# An antibody Fv against bacterial ribosomal protein bS18

The target was bS18, a protein of the small subunit of the bacterial ribosome. Its site combined a hydrophobic patch, where a helix runs into a loop, with several nearby lysines.

Target sequence: MDTVRIADNRTRGRRKCYFCQNPAIKITYKDPLRLKRYLTPRGKIVSRFKTRVCSRHQKLLTTAIKKARILAILPFVNREL

Starting Fv: VH: QVQLQQSDAELVKPGASVKISCKASGYTYTNYVIHWVKQKPEQGLEWIGYIILSNGETKYNEKFKGKATLTADKSSSTAYMQLNSLTSEDSAVYFCKMNRLTYWGQGTTLTVSS VL: DIVMTQSQKFMSTSLGNRVSVTCKASQNISYLVAWFQQKPGQSPKTLIYSVTKRKSGVPDRFTGSGSGTDFTLTINNVQSEDLAEYFCQQYLDEPWTFGGGTKLEIK

Co-folded model of the target and the binder:
Amino acid sequence: MDTVRIADNRTRGRRKCYFCQNPAIKITYKDPLRLKRYLTPRGKIVSRFKTRVCSRHQKLLTTAIKKARILAILPFVNREL
Amino acid sequence: QVQLQQSDAELVKPGASVKISCKASGYTYTNYVIHWVKQKPEQGLEWIGYIILSNGETKYNEKFKGKATLTADKSSSTAYMQLNSLTSEDSAVYFCKMNRLTYWGQGTTLTVSS
Amino acid sequence: DIVMTQSQKFMSTSLGNRVSVTCKASQNISYLVAWFQQKPGQSPKTLIYSVTKRKSGVPDRFTGSGSGTDFTLTINNVQSEDLAEYFCQQYLDEPWTFGGGTKLEIK
């Protein structure tokens, strides 16, 4: 077993992030319905492993969600759902 | 309770500048957003822009770029809007508005008269 | 820009009646609608945000409904203090825009 097969599997797998596979989709604070998909019912940000989003796109989601909360487009963490 | 107190009415001549203040009190977060809104009789309400008090980030309605400049003094919890090169079209009531708790200031009437 | 249209500029009613103020957006704005009340000579007051959520202190007789592009503010059991102008606003996309207003008269 050598390292060549590792490279081939990583470039062909279906383990890619949803946003990596859909580069035309922008992560923006102006898309609250999409952002809500990455929140728990209580409004907390869901772990990237549960959503299968890569760390780069998870960081972009977190930034967009925090800005949307500041602008009141999304709630802060809300126990009153 | 959050309260927004705006500066007094202004009567100014065309070509002058004015700076309207909006002092926020009673809030527990530094991440409040202050919006500015213009109201002319029979022309309704227009959004001018916002400023995020915690970091000074602004966003403007393109219509008001160059006309309005939004600033803030975080230590005094005061937002400011400067209006430049005033014309009669700038005569209106100007409101500040706190975003999250949806509080409105009492309004500042600006009259531009020759 | 997203246009918010309030087709009725004036409405007249009697105390105790139900009235509905409508607002139509030029495109889908999700749930990002607010409603404001402005009484003569006063600043606006927020009644409803996120289509249906009442601001603290707003009476139960004010309710909001709708989705997508069509939104309604309903005032049940109209009171004399409800004499005001009512505006909708979208806050999905900049510039954030307001409806033209609906003036409610009480006979």

Numbering runs sequentially along each chain; antibody residues are labelled heavy or light, and all others belong to the target. Every structure and effect on binding described here was computed by a prediction model, not measured. Each variant was made from, and compared with, the best design so far, called the reference.

## The heavy-chain loops and light CDR-L1

The first variant combined heavy Tyr50Phe, heavy Glu57Tyr and light Tyr31Ala. Heavy Tyr50 had rested on Leu71, and heavy Glu57 had formed a salt bridge with Lys67. Light Tyr31 had lain against Pro32, Leu33 and Lys36 while hydrogen bonding to the Ile73 backbone. The variant was inferior by the score, and the model could not place it reliably. Losing the charge pair or the light-chain ring may have mattered, but the effects could not be separated.

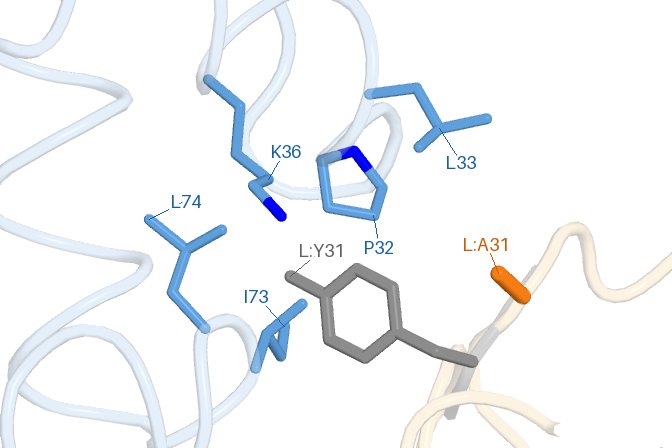
Light Tyr31Ala beside target Pro32, Leu33, Lys36 and Ile73, with the old side chain gray, the new one orange and target residues blue. Throughout, dashed lines are the polar contacts of just the one model drawn; only those that persist from model to model count as bonds in the text.

Heavy Asn31Ala, heavy Tyr50His and light Tyr91Phe came next. Heavy Asn31 had grazed Ile70, heavy Tyr50 had covered Leu71, and light Tyr91 had brushed Ala72 and Ile73. By the model, this variant was less likely to bind, and its position was uncertain. A more polar histidine may have suited Leu71 poorly, though either companion change could have been responsible.

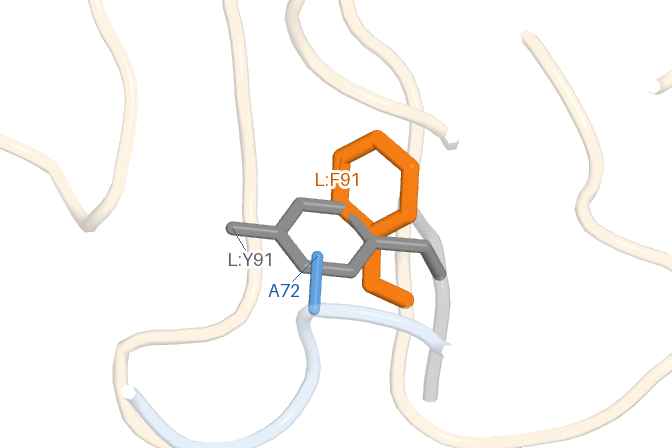
Light Tyr91Phe near target Ala72, with the variant laid onto the earlier pose.

Heavy Asn31Asp was paired with heavy Arg100Pro, replacing a residue at the edge of Ile70 and another that leaned on Phe76. The score was about level, and the reference stayed. Heavy Asp31 settled against Ile70, whereas heavy Pro100 only skimmed Ile70 and Ala72, so a gain may have offset a loss.

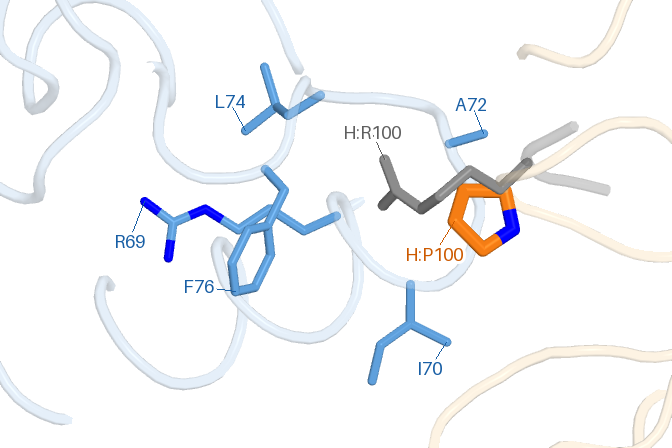
Heavy Arg100Pro among target Ile70, Ala72 and Phe76.

Another variant joined heavy Ile52Leu to light Leu32Pro and light Val33Pro. Heavy Ile52 had contacted Ile70, light Leu32 had met Pro32 and Ile73, and light Val33 had no persistent partner. It proved inferior by the score, with no dependable pose. Consecutive prolines restrict the backbone and remove its hydrogen-bond donors, which may have distorted CDR-L1.

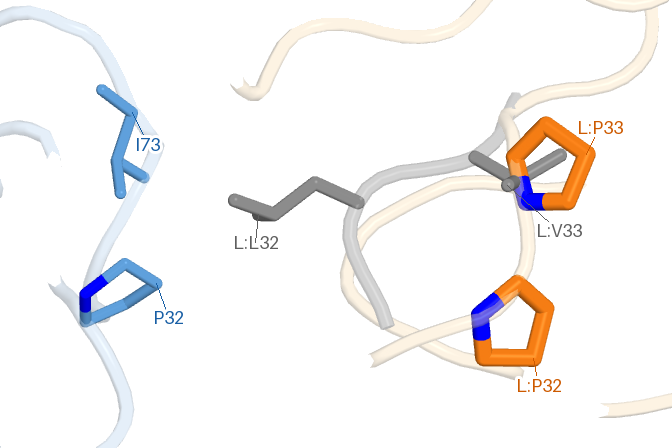
Light Leu32Pro and Val33Pro near target Pro32 and Ile73, with the variant laid onto the earlier pose.

Heavy Arg100Pro was then tested alone, again replacing the arginine on Phe76. The model judged binding about equally likely, and the change was not kept. Proline preserved the Phe76 contact, and heavy Asn31 moved against Ile70. The position apparently needed neither length nor positive charge.

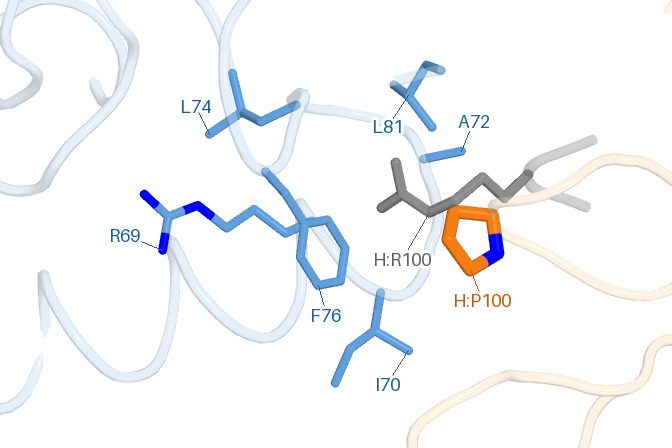
Heavy Arg100Pro with target Ile70, Ala72, Leu74 and Phe76.

Light Leu32Val shortened the side chain that touched Pro32 and Ile73. Superior by the score, this variant became the reference. Valine kept only the Ile73 contact, so additional packing did not explain the gain. A compact hydrophobic residue may simply have fitted the space more easily.

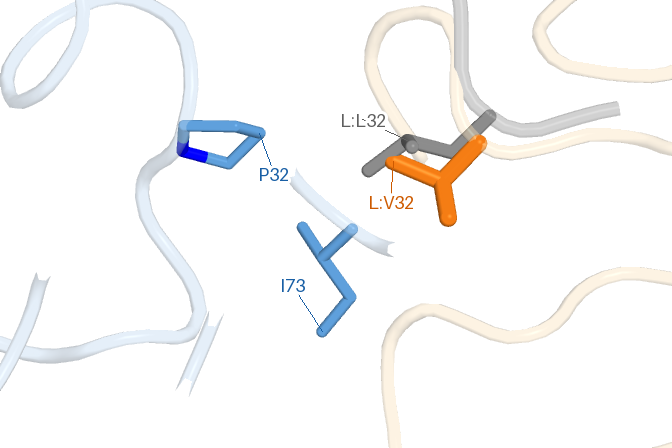
Light Leu32Val beside target Pro32 and Ile73.

## Around the Ile70–Phe76 patch

Heavy Tyr27His accompanied light Tyr91Lys. The heavy tyrosine had no regular target contact, while the light one lightly touched Leu71, Ala72 and Ile73. The model rated the pair less likely to bind and found no convincing placement. Burying a charge against these nonpolar residues would probably be costly, although the heavy change might also have disturbed its own loop.

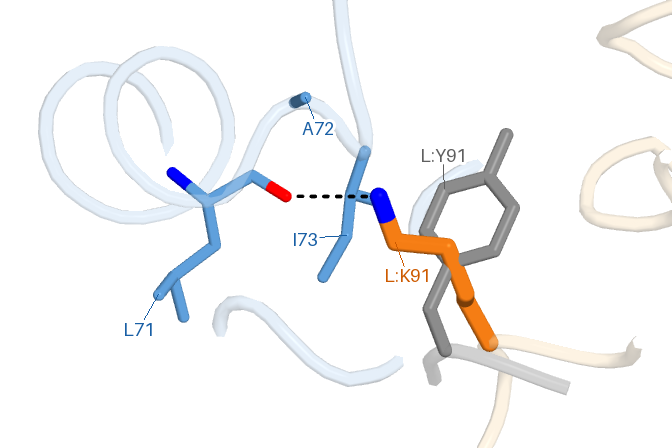
Light Tyr91Lys facing target Leu71, Ala72 and Ile73.

Heavy Arg100Tyr and light Val32Trp put aromatic rings in place of the residues meeting Phe76 and Ile73, respectively. The result was far inferior by the score and lacked a reliable pose. Crowding by tryptophan would agree with the earlier preference for valine over leucine, but the tyrosine could have contributed.

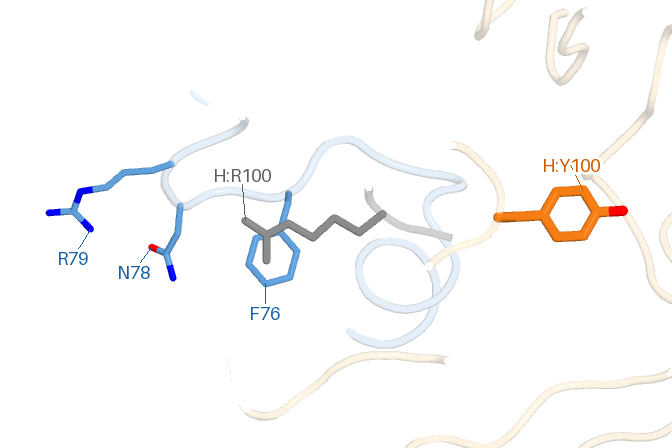
Heavy Arg100Tyr near target Phe76, Asn78 and Arg79, with the variant laid onto the earlier pose.

Heavy Asn99His was made with light Thr52Ser. The asparagine had hydrogen bonded to the Leu71 backbone, and the threonine had no lasting target contact. By the model, binding became more likely, and both changes entered the reference. Histidine exchanged the hydrogen bond for packing on Ala72, while serine still lacked a steady partner. The new packing was a plausible cause, though neither change was tested alone.

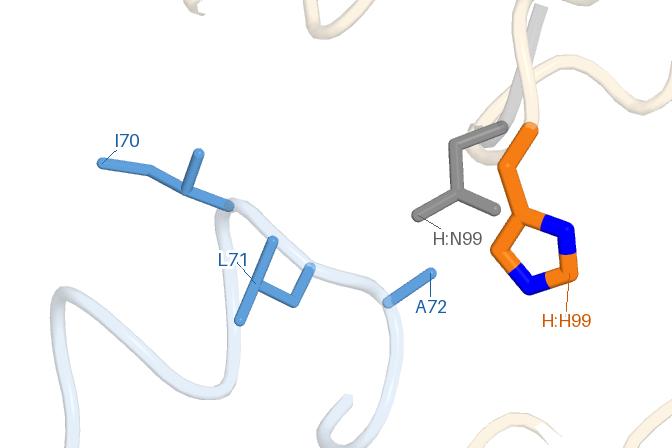
Heavy Asn99His beside target Ile70, Leu71 and Ala72.

Heavy Tyr50Asp and heavy His99Val replaced the rings lying on Leu71 and Ala72. This variant was much less likely to bind, by the model, which could not settle on a pose. Aspartate put a charge beside a leucine, and valine offered no side-chain hydrogen bonding; either could have been unfavorable.

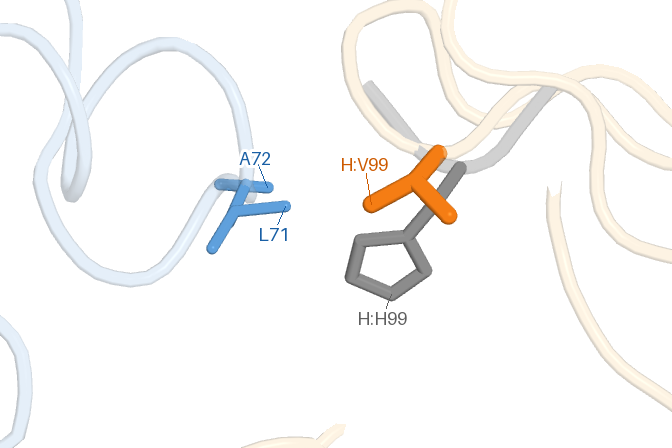
Heavy His99Val near target Leu71 and Ala72.

The single change heavy Val33Phe enlarged a residue that sat against Ile70. By the score it was greatly inferior, and no trustworthy complex emerged. Since both side chains are hydrophobic, the likely explanation was insufficient room for the ring.

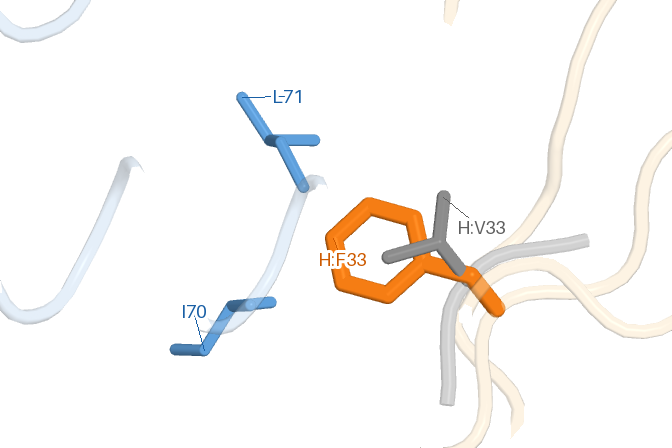
Heavy Val33Phe against target Ile70 and Leu71.

## The rim and the CDR3 loops

Light Ser30Ala removed a hydroxyl from a residue in glancing contact with Pro32 and Leu33. The score hardly moved, so serine was retained. Alanine nestled against Leu33, suggesting that a little extra packing at this edge counted for little.

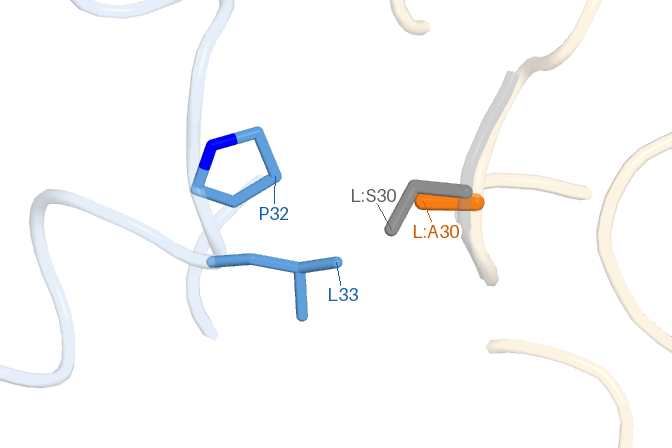
Light Ser30Ala beside target Pro32 and Leu33.

Heavy His99Thr, heavy Arg100Pro and light Trp96His were introduced together. In the reference, heavy His99 touched Ala72, heavy Arg100 lay on Phe76 and formed a salt bridge with Glu80, and light Trp96 no longer made steady contact. The combination was superior by the score and became the reference.

Heavy Thr99 hydrogen bonded to the Ile70 backbone and packed against Leu71, while heavy Pro100 spanned Ile70, Ala72 and Phe76. Light His96 had no consistent partner; light Glu94 gained packing on Tyr29, and light Leu92 left Ile73. The compact CDR-H3 pair may have followed the patch more closely. Proline alone had earlier been neutral, so any benefit from it probably depended on its surroundings.

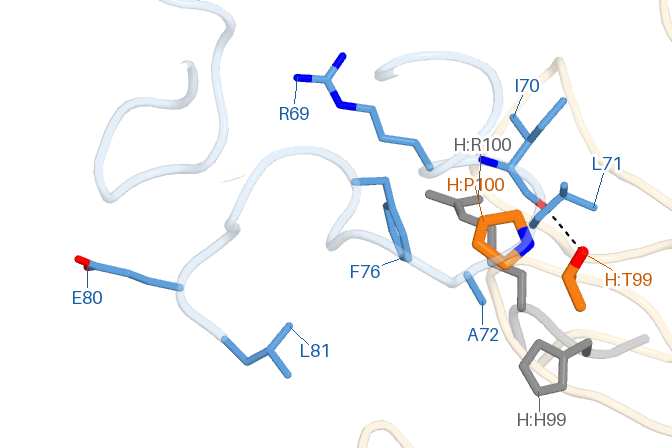
Heavy Arg100Pro and His99Thr with target Ile70, Leu71, Ala72, Phe76 and Glu80.

Light Tyr31Arg was combined with light Leu92Trp. The tyrosine had covered Pro32, Leu33 and Lys36 and bonded to the Ile73 backbone, and the leucine had touched Lys30 and Pro32. The model found this variant less likely to bind. Arginine held no stable contact, while tryptophan packed on Lys30 and hydrogen bonded to its backbone. Light Glu94 lost its Lys30 salt bridge and Tyr29 packing, and heavy Pro100 left Ala72. These losses seemingly outweighed new contacts from light Ser30 to Pro32 and from light Tyr49 and Lys53 to Pro75.

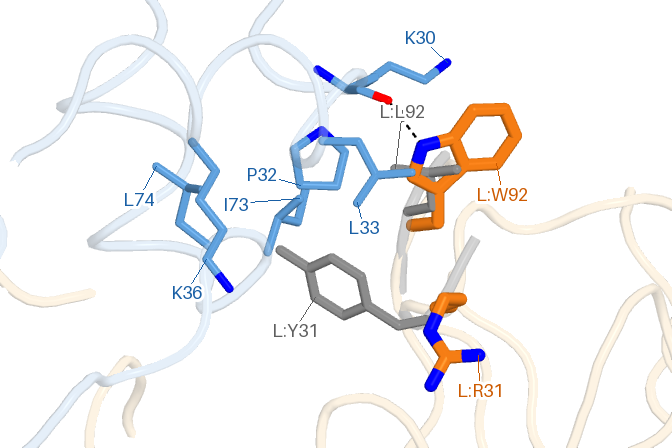
Light Leu92Trp and Tyr31Arg near target Lys30, Pro32, Leu33, Lys36 and Ile73.

Heavy Val33Pro, Tyr50Trp and Pro100Trp altered the residues that had met Ile70 and Leu71, Leu71 alone, and Ile70, Ala72 and Phe76, respectively. The variant was inferior by the score, and its pose shifted. In the heavy chain, Pro33 kept only Ile70, Trp50 stayed on Leu71, and Trp100 packed on Ala72 and bonded to its backbone. Heavy Tyr32 reached Phe76, but heavy Thr99 lost its hydrogen bond and Leu71 packing. The larger rings may have displaced it.

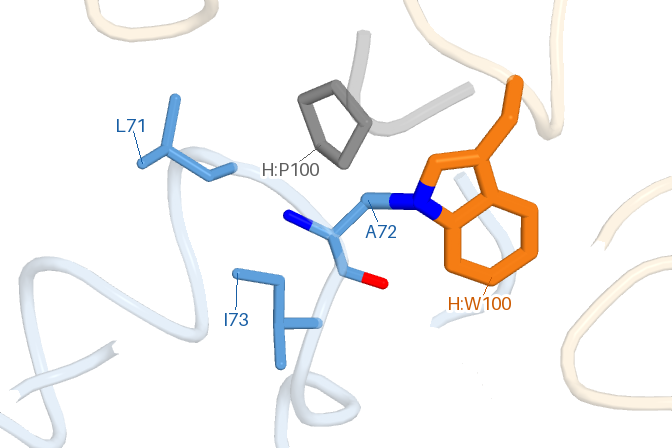
Heavy Pro100Trp near target Leu71, Ala72 and Ile73, with the old binder laid onto the new pose.

## The whole interface

The best design carried heavy Asn99Thr and Arg100Pro with light Leu32Val, Thr52Ser and Trp96His. It was far superior to the start by the score, although its predicted interface was only moderately confident.

Final Fv: VH: QVQLQQSDAELVKPGASVKISCKASGYTYTNYVIHWVKQKPEQGLEWIGYIILSNGETKYNEKFKGKATLTADKSSSTAYMQLNSLTSEDSAVYFCKMTPLTYWGQGTTLTVSS VL: DIVMTQSQKFMSTSLGNRVSVTCKASQNISYVVAWFQQKPGQSPKTLIYSVSKRKSGVPDRFTGSGSGTDFTLTINNVQSEDLAEYFCQQYLDEPHTFGGGTKLEIK

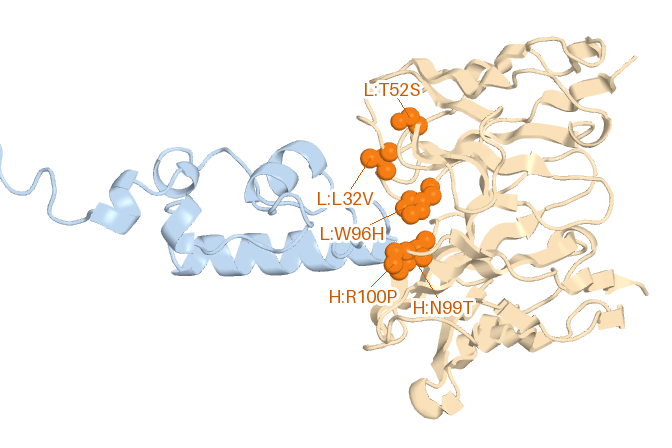
The final complex, with the target pale blue, the binder pale orange and side chains differing from the start as orange spheres.

The predictions favored compact side chains over the hydrophobic patch. Single changes supported valine at heavy 33, against Ile70 and Leu71, and at light 32, against Ile73. Heavy Thr99 and Pro100, favored as part of a combination, supplied a backbone hydrogen bond and nonpolar contact extending to Phe76.

Around this center, the best model retained heavy Ile52 on Ile70, heavy Tyr50 on Leu71, light Tyr91 on Ala72 and Ile73, and light Tyr31 between the Pro32 helix and the Ile73 backbone. Acidic residues met the lysines: heavy Glu57 paired with Lys67, and light Asp93 and Glu94 with Lys30.

The predictions argued most directly against a bulky ring at heavy 33. Less certainly, because the changes came in groups, they disfavored tryptophan at light 32, charges facing Leu71 or Ile73, consecutive prolines in CDR-L1, and replacement of the tyrosines at heavy 50 and light 31.